User: The target is a DUF7344 domain-containing protein.

Target sequence: MSRGTVGSVLASLPERRNRYVLYSLACHAETAPIELEVLVRDVAAWERNETTASVSDDAFETVLEDLSQTRLPTLSYRGLVEFDPLSGLVGRPSYSTLANVLLDWLARIELASRF

Starting minibinder: MTDVERLKERFERIYNEFSRQADDHLEEVKRARAGTGDDDRVREDEREIAASKAFVRDLFDELVDRAARNA

Co-folded model of the target and the binder:
Amino acid sequence: MSRGTVGSVLASLPERRNRYVLYSLACHAETAPIELEVLVRDVAAWERNETTASVSDDAFETVLEDLSQTRLPTLSYRGLVEFDPLSGLVGRPSYSTLANVLLDWLARIELASRF
Amino acid sequence: MTDVERLKERFERIYNEFSRQADDHLEEVKRARAGTGDDDRVREDEREIAASKAFVRDLFDELVDRAARNA
């Protein structure tokens, strides 16, 4: 399945880090595919309520290992990201209308609440 | 407490807009599939929309609770 459906999105959303991965790709949709480093810095920064410039090397490496080894391959299998581990590029597949609407509203709610 | 109250009001507005968009989407799906006999697909879409609304509400509640604990 190479499309983002509401069902596949909902299956991934209970985990906060999955949500942040999807939000990062939405934020960067006009420059997709993005480098894995960009995605890692967004996720690490949002989890710690910091700017991406403030992300420590330890935070970066911890998130990088999780995303590259397990999370992005899993999300790619579910059709929610397009991950090429050889190039290190992460792309955003086409989503259904409802899936796009859901992700847009979730990002507004969750990222704004961070202050 | 005022900041948490503003967050709640903002989330209620956002939830209502999302719910309206999801309902509109469901009505479009029902209209597009009227007379096709694909009732199982329509029921699955209904379940997905209901699950989406429930998730948005649950996340909203979690984020309000988090803000209240951090206040």
């Amino acid at each position: 399945m190479s499309r983002g459906t509401v069902g596949s999105v909902l299956a991934s959303l209970p985990e906060r880090r999955n949500r942040y991965v999807l939000y990062s790709l939405a934020c960067h949709a006009e420059t997709a595919p993005i480098e894995l480093e960009v995605l890692v810095r967004d996720v690490a920064a949002w989890e710690r309520n910091e700017t991406t410039a403030s992300v420590s090397d330890d935070a970066f490496e911890t998130v990088l290992e999780d995303l590259s080894q397990t999370r992005l391959p899993t999300l790619s299998y579910r059709g929610l990201v397009e991950f090429d581990p050889l190039s290190g590029l992460v792309g955003r597949p086409s989503y259904s209308t409802l899936a796009n609407v859901l992700l847009d509203w979730l990002a507004r709610i969750e990222l704004a609440s961070r202050f | 407490m005022t900041d948490v109250e503003r967050l709640k009001e903002r989330f209620e507005r956002i939830y209502n807009e999302f719910s309206r968009q999801a309902d509109d989407h469901l009505e479009e799906v029902k209209r597009a599939r009227a007379g096709t006999g694909d009732d199982d697909r329509v029921r699955e879409d209904e379940r997905e929309i209901a699950a989406s609304k429930a998730f948005v509400r649950d996340l909203f509640d979690e984020l309000v609770d988090r803000a209240a604990r951090n206040a």

Advisor: Every structure and every effect on binding described here is a computed prediction, not a measurement.

User: The first trial changes binder Arg10 to Glu and Phe11 to Leu. What happens?

Advisor: The pair is predicted to diminish binding. In the starting design's first helix, Arg10 grazes target Ala112 and Phe11 rests against target Ile109. The variant cannot be placed reliably on the target, so its contacts offer no explanation. The starting design remains the incumbent.

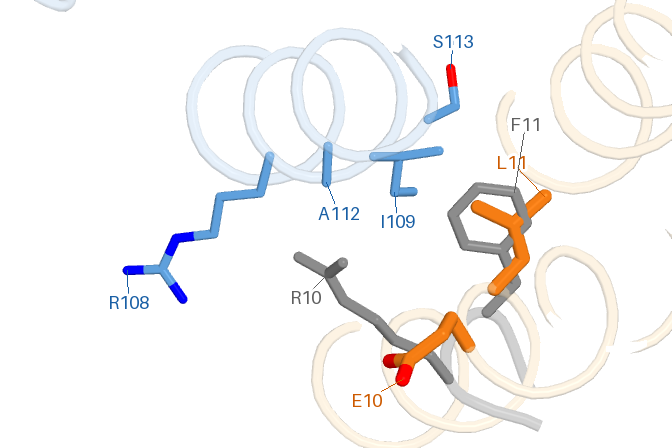
Binder Arg10 to Glu and Phe11 to Leu, with old side chains in gray, new ones in orange, and target Arg108, Ile109, Ala112 and Ser113 in blue. In every panel, a dashed line is a polar contact in that particular model; the description keeps to bonds found in a majority of the models.

User: What about binder Ile14 to Tyr?

Advisor: Predicted binding is weaker. Ile14, on the first helix, makes nonpolar contact with target Trp105 and Ile109. The larger ring may fit poorly in this design, but the variant has no dependable pose to confirm that. Ile14 stays.

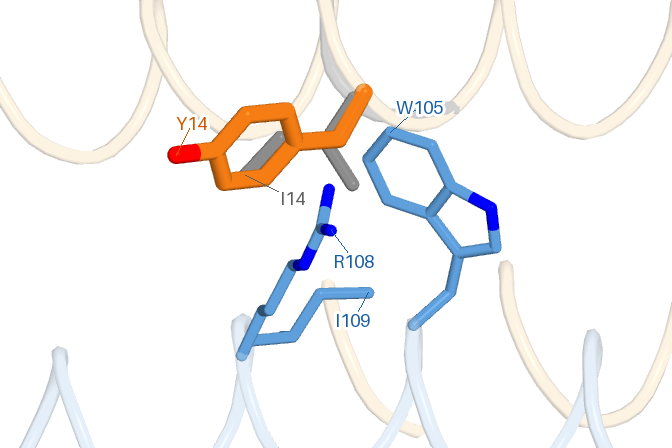
Binder Ile14 to Tyr, overlaid on the earlier pose, near target Trp105, Arg108 and Ile109.

User: And binder Phe11 to Leu, Ile49 to Val and Phe60 to Val?

Advisor: Together they are predicted to boost binding greatly, and this variant becomes the incumbent. Leu11 keeps the contact with target Ile109. On the second helix, Val49 still meets target Leu98, while Val60 reaches Ile109 where Phe60 had no stable partner. Binder Leu7 gains target Ser113, and binder Val56 gains target Leu106. Binder Arg66 no longer sits near the like-charged target Arg16, though binder Gln21 stops leaning on target Trp105.

Smaller nonpolar side chains may let the helices settle more snugly, but no single substitution can take the credit.

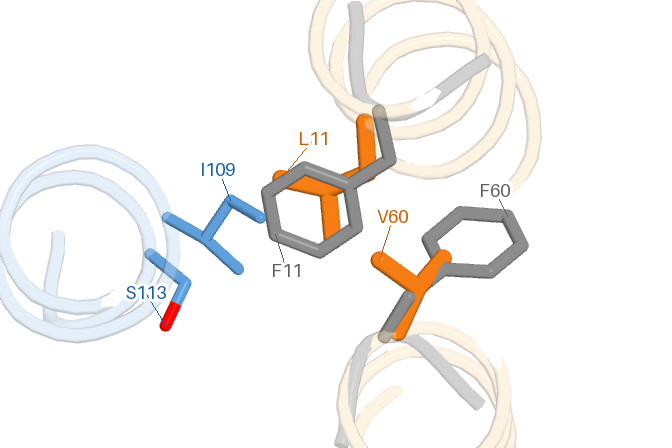
Binder Phe11 to Leu and Phe60 to Val, with target Ile109 and Ser113.

User: What does binder Asp3 to Arg do?

Advisor: Predicted binding is about the same. Neither side chain, near the start of the first helix, holds a lasting contact with the target, which may be why reversing the charge matters little. The incumbent keeps Asp3.

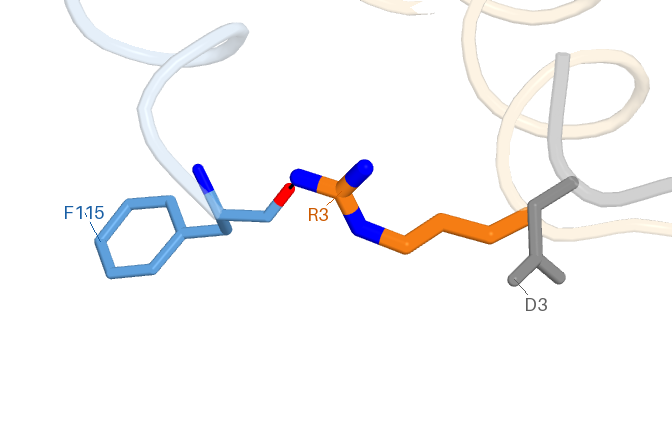
Binder Asp3 to Arg, with target Phe115.

User: How about binder Leu7 to Phe, Arg10 to Phe and Phe18 to Tyr?

Advisor: Predicted binding is far weaker, so the set is dropped. In the incumbent, Leu7 touches target Ser113, Arg10 skims target Ala112, and Phe18 nestles among target Val101, Leu102 and Trp105. A hydroxyl could be costly in that greasy patch, but the variant's placement is uncertain and any of these substitutions could be responsible.

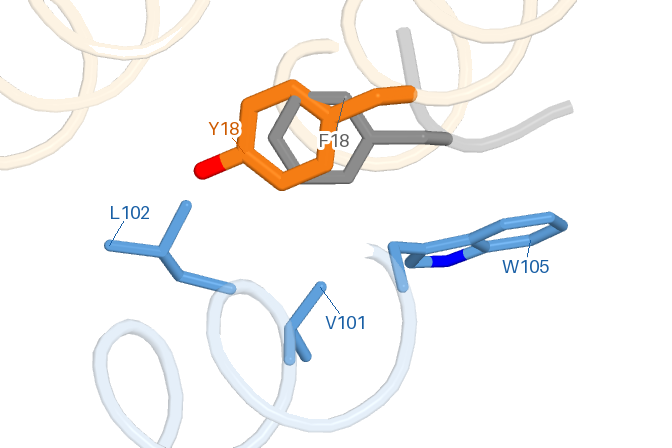
Binder Phe18 to Tyr, with target Val101, Leu102 and Trp105.

User: What comes of binder Arg10 to Asp, Leu11 to Tyr and Ala51 to Ser?

Advisor: This trial is predicted to diminish binding sharply. Asp10 loses the faint contact with target Ala112, while Tyr11 still meets target Ile109 and Ser51, like alanine, only brushes target Leu10. Binder Leu7 and Val56 lose target Ser113 and Leu106, respectively. Restoring a ring at position 11 may undo the closer fit, though that substitution is not isolated. The incumbent stands.

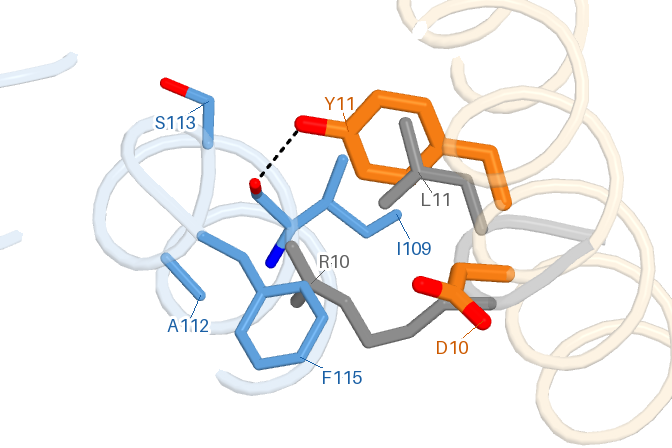
Binder Leu11 to Tyr and Arg10 to Asp, with target Ile109, Ala112, Ser113 and Phe115.

User: And binder Phe18 to Ser?

Advisor: Much weaker binding is predicted. Serine still touches target Trp105 and hydrogen-bonds to target Arg108, but gives up target Val101 and Leu102. Neighboring contacts rearrange: binder Ile14 and Glu17 trade Trp105 for Arg108, Glu17 through a salt bridge, and binder Tyr15 picks up Trp105. The new polar links apparently cannot replace a ring covering the nonpolar patch, and Phe18 stays.

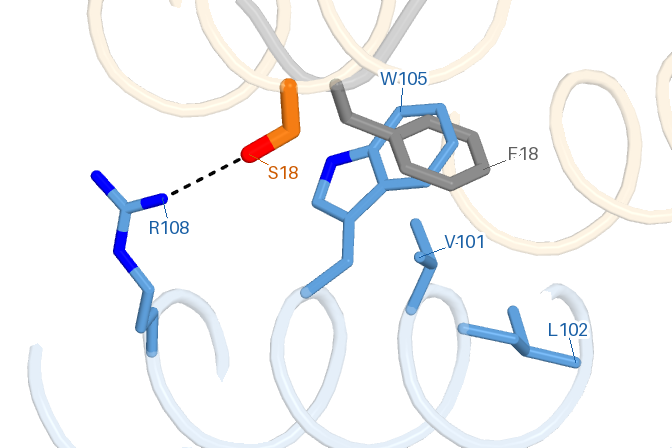
Binder Phe18 to Ser, with target Val101, Leu102, Trp105 and Arg108.

User: What about binder Arg10 to Tyr, Glu17 to Ile and Val56 to Ile?

Advisor: The combination is predicted to diminish binding greatly and is not kept. Tyr10 lies more fully against target Ala112, Ile17 retains target Trp105, and Ile56 reaches target Leu102 as well as Leu106. However, binder Gln21 shifts from target Val101 toward Trp105, and binder Arg66 again approaches target Arg16. That repulsion may contribute, but the contacts do not clearly explain so large a loss.

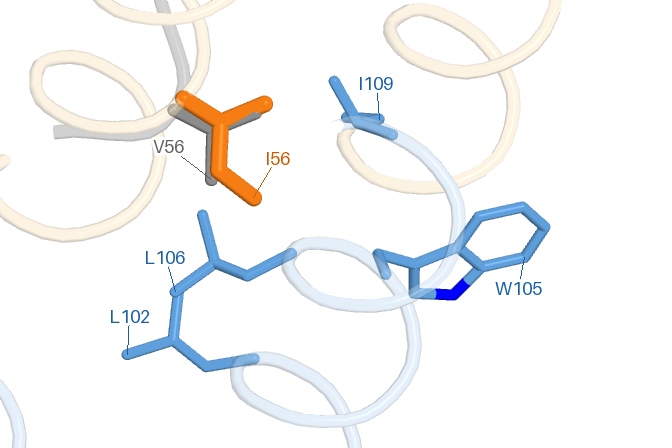
Binder Val56 to Ile, with target Leu102, Trp105, Leu106 and Ile109.

User: How does binder Phe18 to Leu fare?

Advisor: Predicted binding is far weaker, and the incumbent is unchanged. No trustworthy pose emerges. Since leucine is also nonpolar, the patch formed by target Val101, Leu102 and Trp105 probably favors phenylalanine's size and flat shape as well as its greasiness.

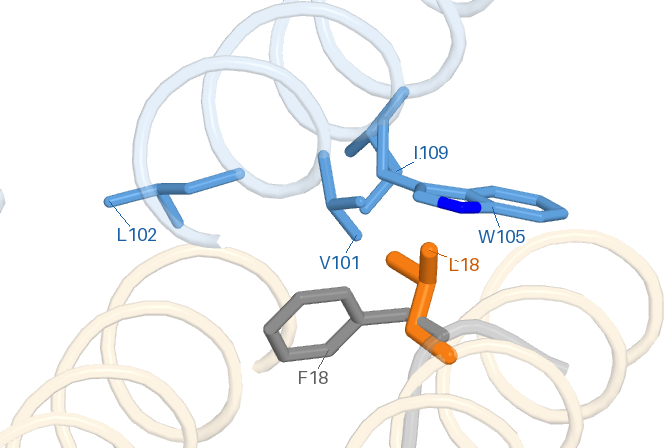
Binder Phe18 to Leu, overlaid on the earlier pose, near target Val101, Leu102, Trp105 and Ile109.

User: And binder Leu11 to Lys with Ala51 to Gly?

Advisor: These are predicted to diminish binding. Lys11 replaces leucine's nonpolar contact with target Ile109 by a hydrogen bond to its backbone, and Gly51 stays marginally in touch with target Leu10. Binder Leu7 loses target Ser113, and binder Phe55 loses Leu10. Both the lost packing and glycine's tendency to loosen helices could matter. Neither substitution is kept.

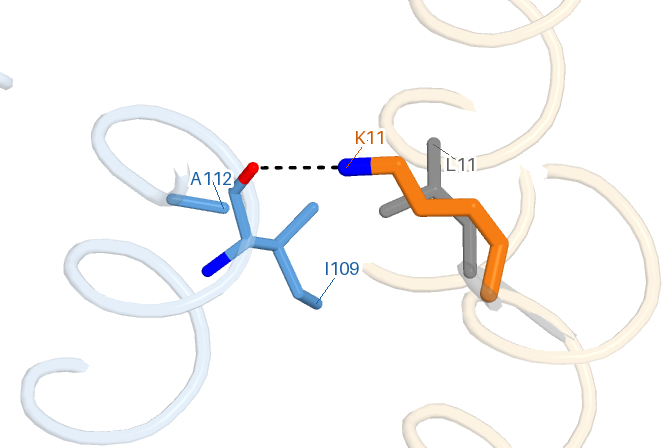
Binder Leu11 to Lys, with target Ile109 and Ala112.

User: What happens with binder Ala51 to Phe?

Advisor: Binding is predicted to be much weaker, so Ala51 stays. Despite its size, the ring only grazes target Leu10, as alanine does. Binder Phe55, one turn along the second helix, loses its own contact with Leu10, suggesting that the added bulk disturbs a useful neighbor.

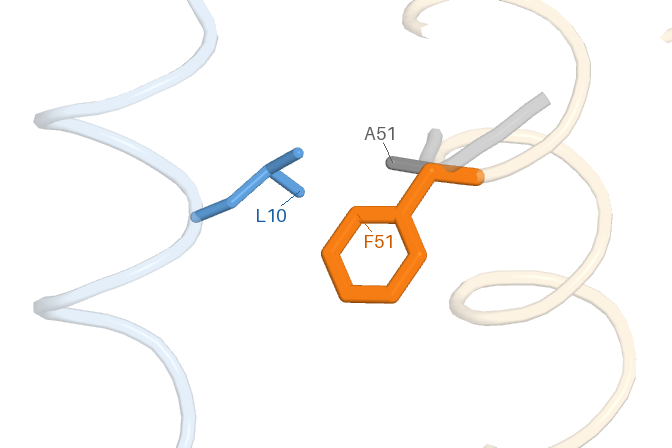
Binder Ala51 to Phe, with target Leu10.

User: What about binder Asp3 to Arg with Arg66 to Glu?

Advisor: The pair is predicted to boost binding, and both enter the incumbent. Neither old residue holds a steady target contact. Now Arg3 lies against target Phe115, and Glu66, late in the second helix, forms a salt bridge with target Arg16. Because Asp3 to Arg alone makes little difference, the new charge pairing is the likelier cause, although Arg3 may help in combination.

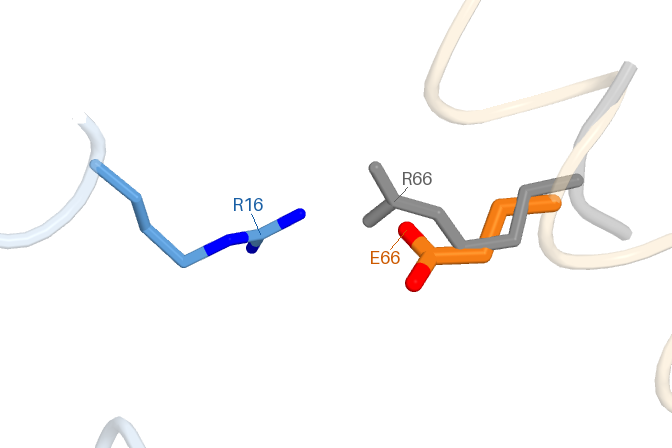
Binder Arg66 to Glu, with target Arg16.

User: How about binder Glu17 to Phe, Val49 to Tyr and Ser52 to Val?

Advisor: Predicted binding is weaker. Phe17 keeps target Trp105, Tyr49 keeps target Leu98, and Val52 adds Leu98 to serine's contact with target Leu102. Meanwhile binder Phe18, Gln21 and His25 lose target Leu102, Val101 and Thr97, respectively. The extra bulk may nudge the first helix out of place. The incumbent holds.

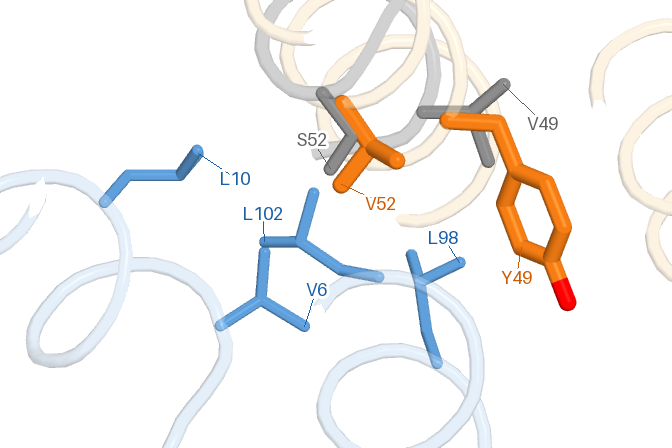
Binder Ser52 to Val and Val49 to Tyr, with target Val6, Leu10, Leu98 and Leu102.

User: And binder Leu11 to Glu?

Advisor: That substitution is predicted to diminish binding. Glutamate loses leucine's hold on target Ile109, and binder Leu7 parts from target Ser113. A charged group is probably a poor partner for isoleucine's hydrocarbon side chain. Leu11 is retained.

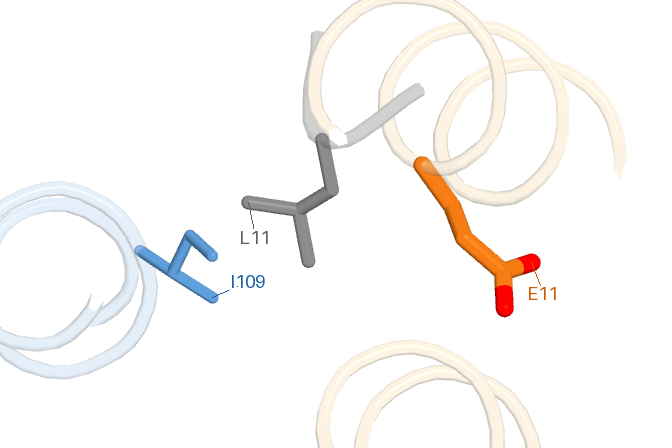
Binder Leu11 to Glu, with target Ile109.

User: What do binder Glu17 to Trp and Val56 to Ile do?

Advisor: They leave predicted binding far weaker and are discarded. In the incumbent, Glu17 lies along target Trp105 and Val56 against target Leu106. The variant has no reliable placement. Both trials containing Ile56 fare badly, but both also replace Glu17, so the effects cannot be separated.

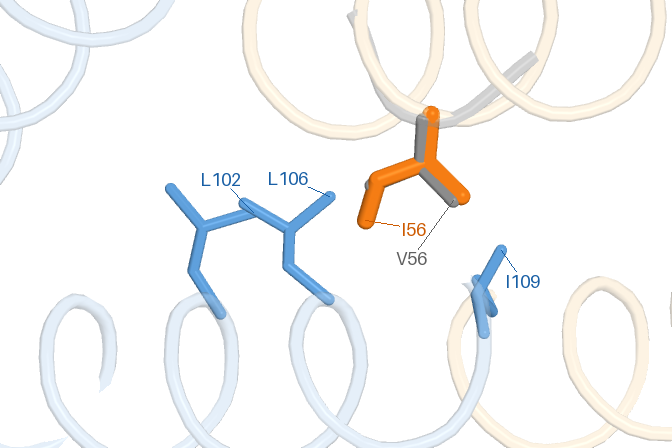
Binder Val56 to Ile, overlaid on the earlier pose, near target Leu102, Leu106 and Ile109.

User: What does binder Ile14 to Tyr do in the present incumbent?

Advisor: Here predicted binding is stronger, and Tyr14 is carried forward. It keeps isoleucine's contacts with target Trp105 and Ile109 and extends to target Arg108. Binder Leu63 gains target Ser113, and binder Gln21 shifts from target Val101 toward Trp105. The same substitution is predicted to diminish binding in the starting design, so the intervening changes may allow a seating that accommodates the ring.

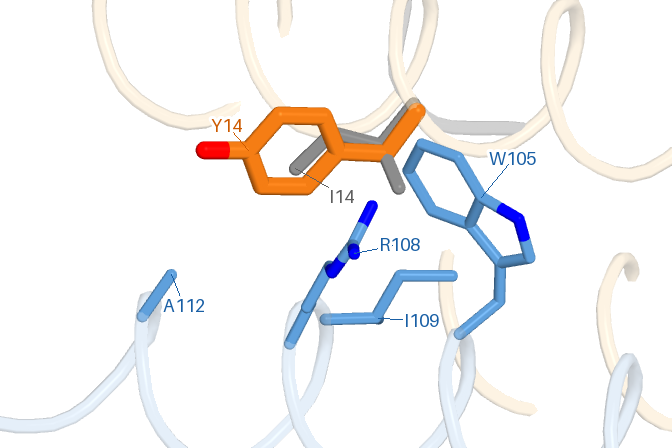
Binder Ile14 to Tyr, with target Trp105, Arg108, Ile109 and Ala112.

User: And binder His25 to Asn with Ser52 to Arg?

Advisor: This pair is predicted to diminish binding greatly, and the incumbent stays. His25 rests against target Thr97 and Leu98, and Ser52 against target Leu102. A long, charged arginine could be hard to fit beside those leucines, but there is no credible pose, and losing the histidine may also matter.

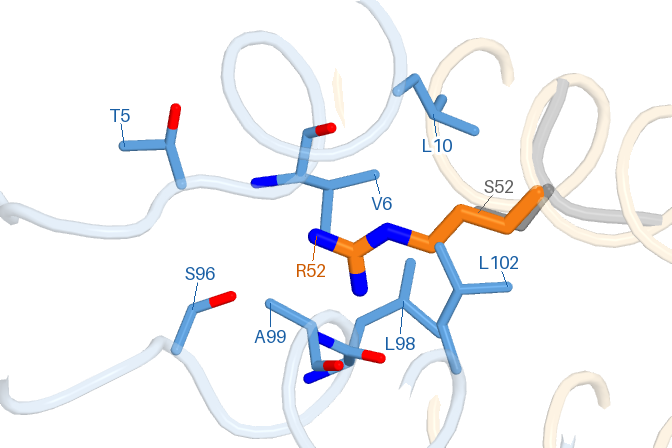
Binder Ser52 to Arg, overlaid on the earlier pose, near target Val6, Leu10, Leu98 and Leu102.

User: What about binder Tyr14 to Leu?

Advisor: Predicted binding is essentially unchanged, so Tyr14 remains. Leucine keeps target Trp105 and Ile109 but not Arg108, while binder Gln21 regains target Val101. Neither the ring nor its Arg108 contact therefore seems essential, and the contacts do not fully explain tyrosine's edge over isoleucine.

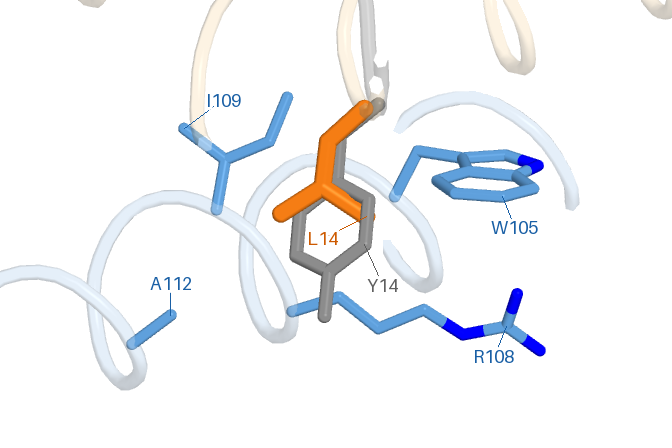
Binder Tyr14 to Leu, with target Trp105, Arg108, Ile109 and Ala112.

User: Which design is best overall?

Advisor: The best carries binder Asp3 to Arg, Phe11 to Leu, Ile14 to Tyr, Ile49 to Val, Phe60 to Val and Arg66 to Glu. Its predicted binding is far stronger than the starting design's, and its interface is modelled with confidence.

Final sequence: MTRVERLKERLERYYNEFSRQADDHLEEVKRARAGTGDDDRVREDEREVAASKAFVRDLVDELVDEAARNA

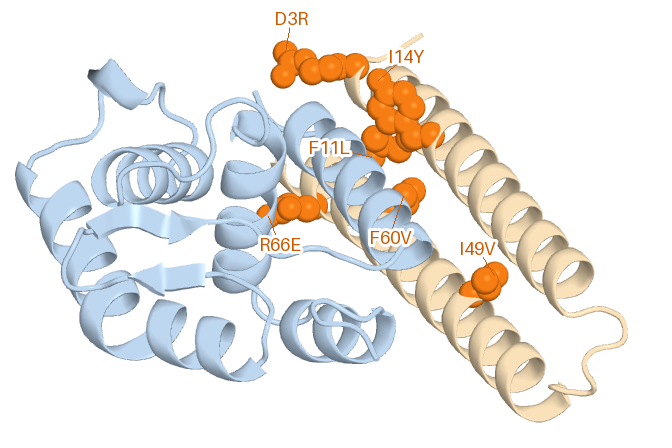
The whole final complex, with the target in pale blue, the binder in pale orange, and side chains that differ from the start as orange spheres.

User: What does this target want from a binder?

Advisor: The predictions favor close nonpolar cover of the target helix bearing Leu98, Val101, Leu102, Trp105, Leu106 and Ile109. On the binder's first helix, that means phenylalanine at 18, leucine at 11, and tyrosine or leucine at 14, depending on the surrounding sequence. On the second, compact valines at 49, 56 and 60 are favored as a set, while binder Phe55 spans target Leu10, Leu13, Arg19 and Leu106. At the edge, an acidic residue at binder position 66 complements target Arg16.

The predictions disfavor shrinking binder Phe18, placing a charge at 11, or adding a large ring at 51. Larger residues at 52 and 56 and hydrophobic replacements for binder Glu17 also look risky, though that evidence comes only from combined substitutions.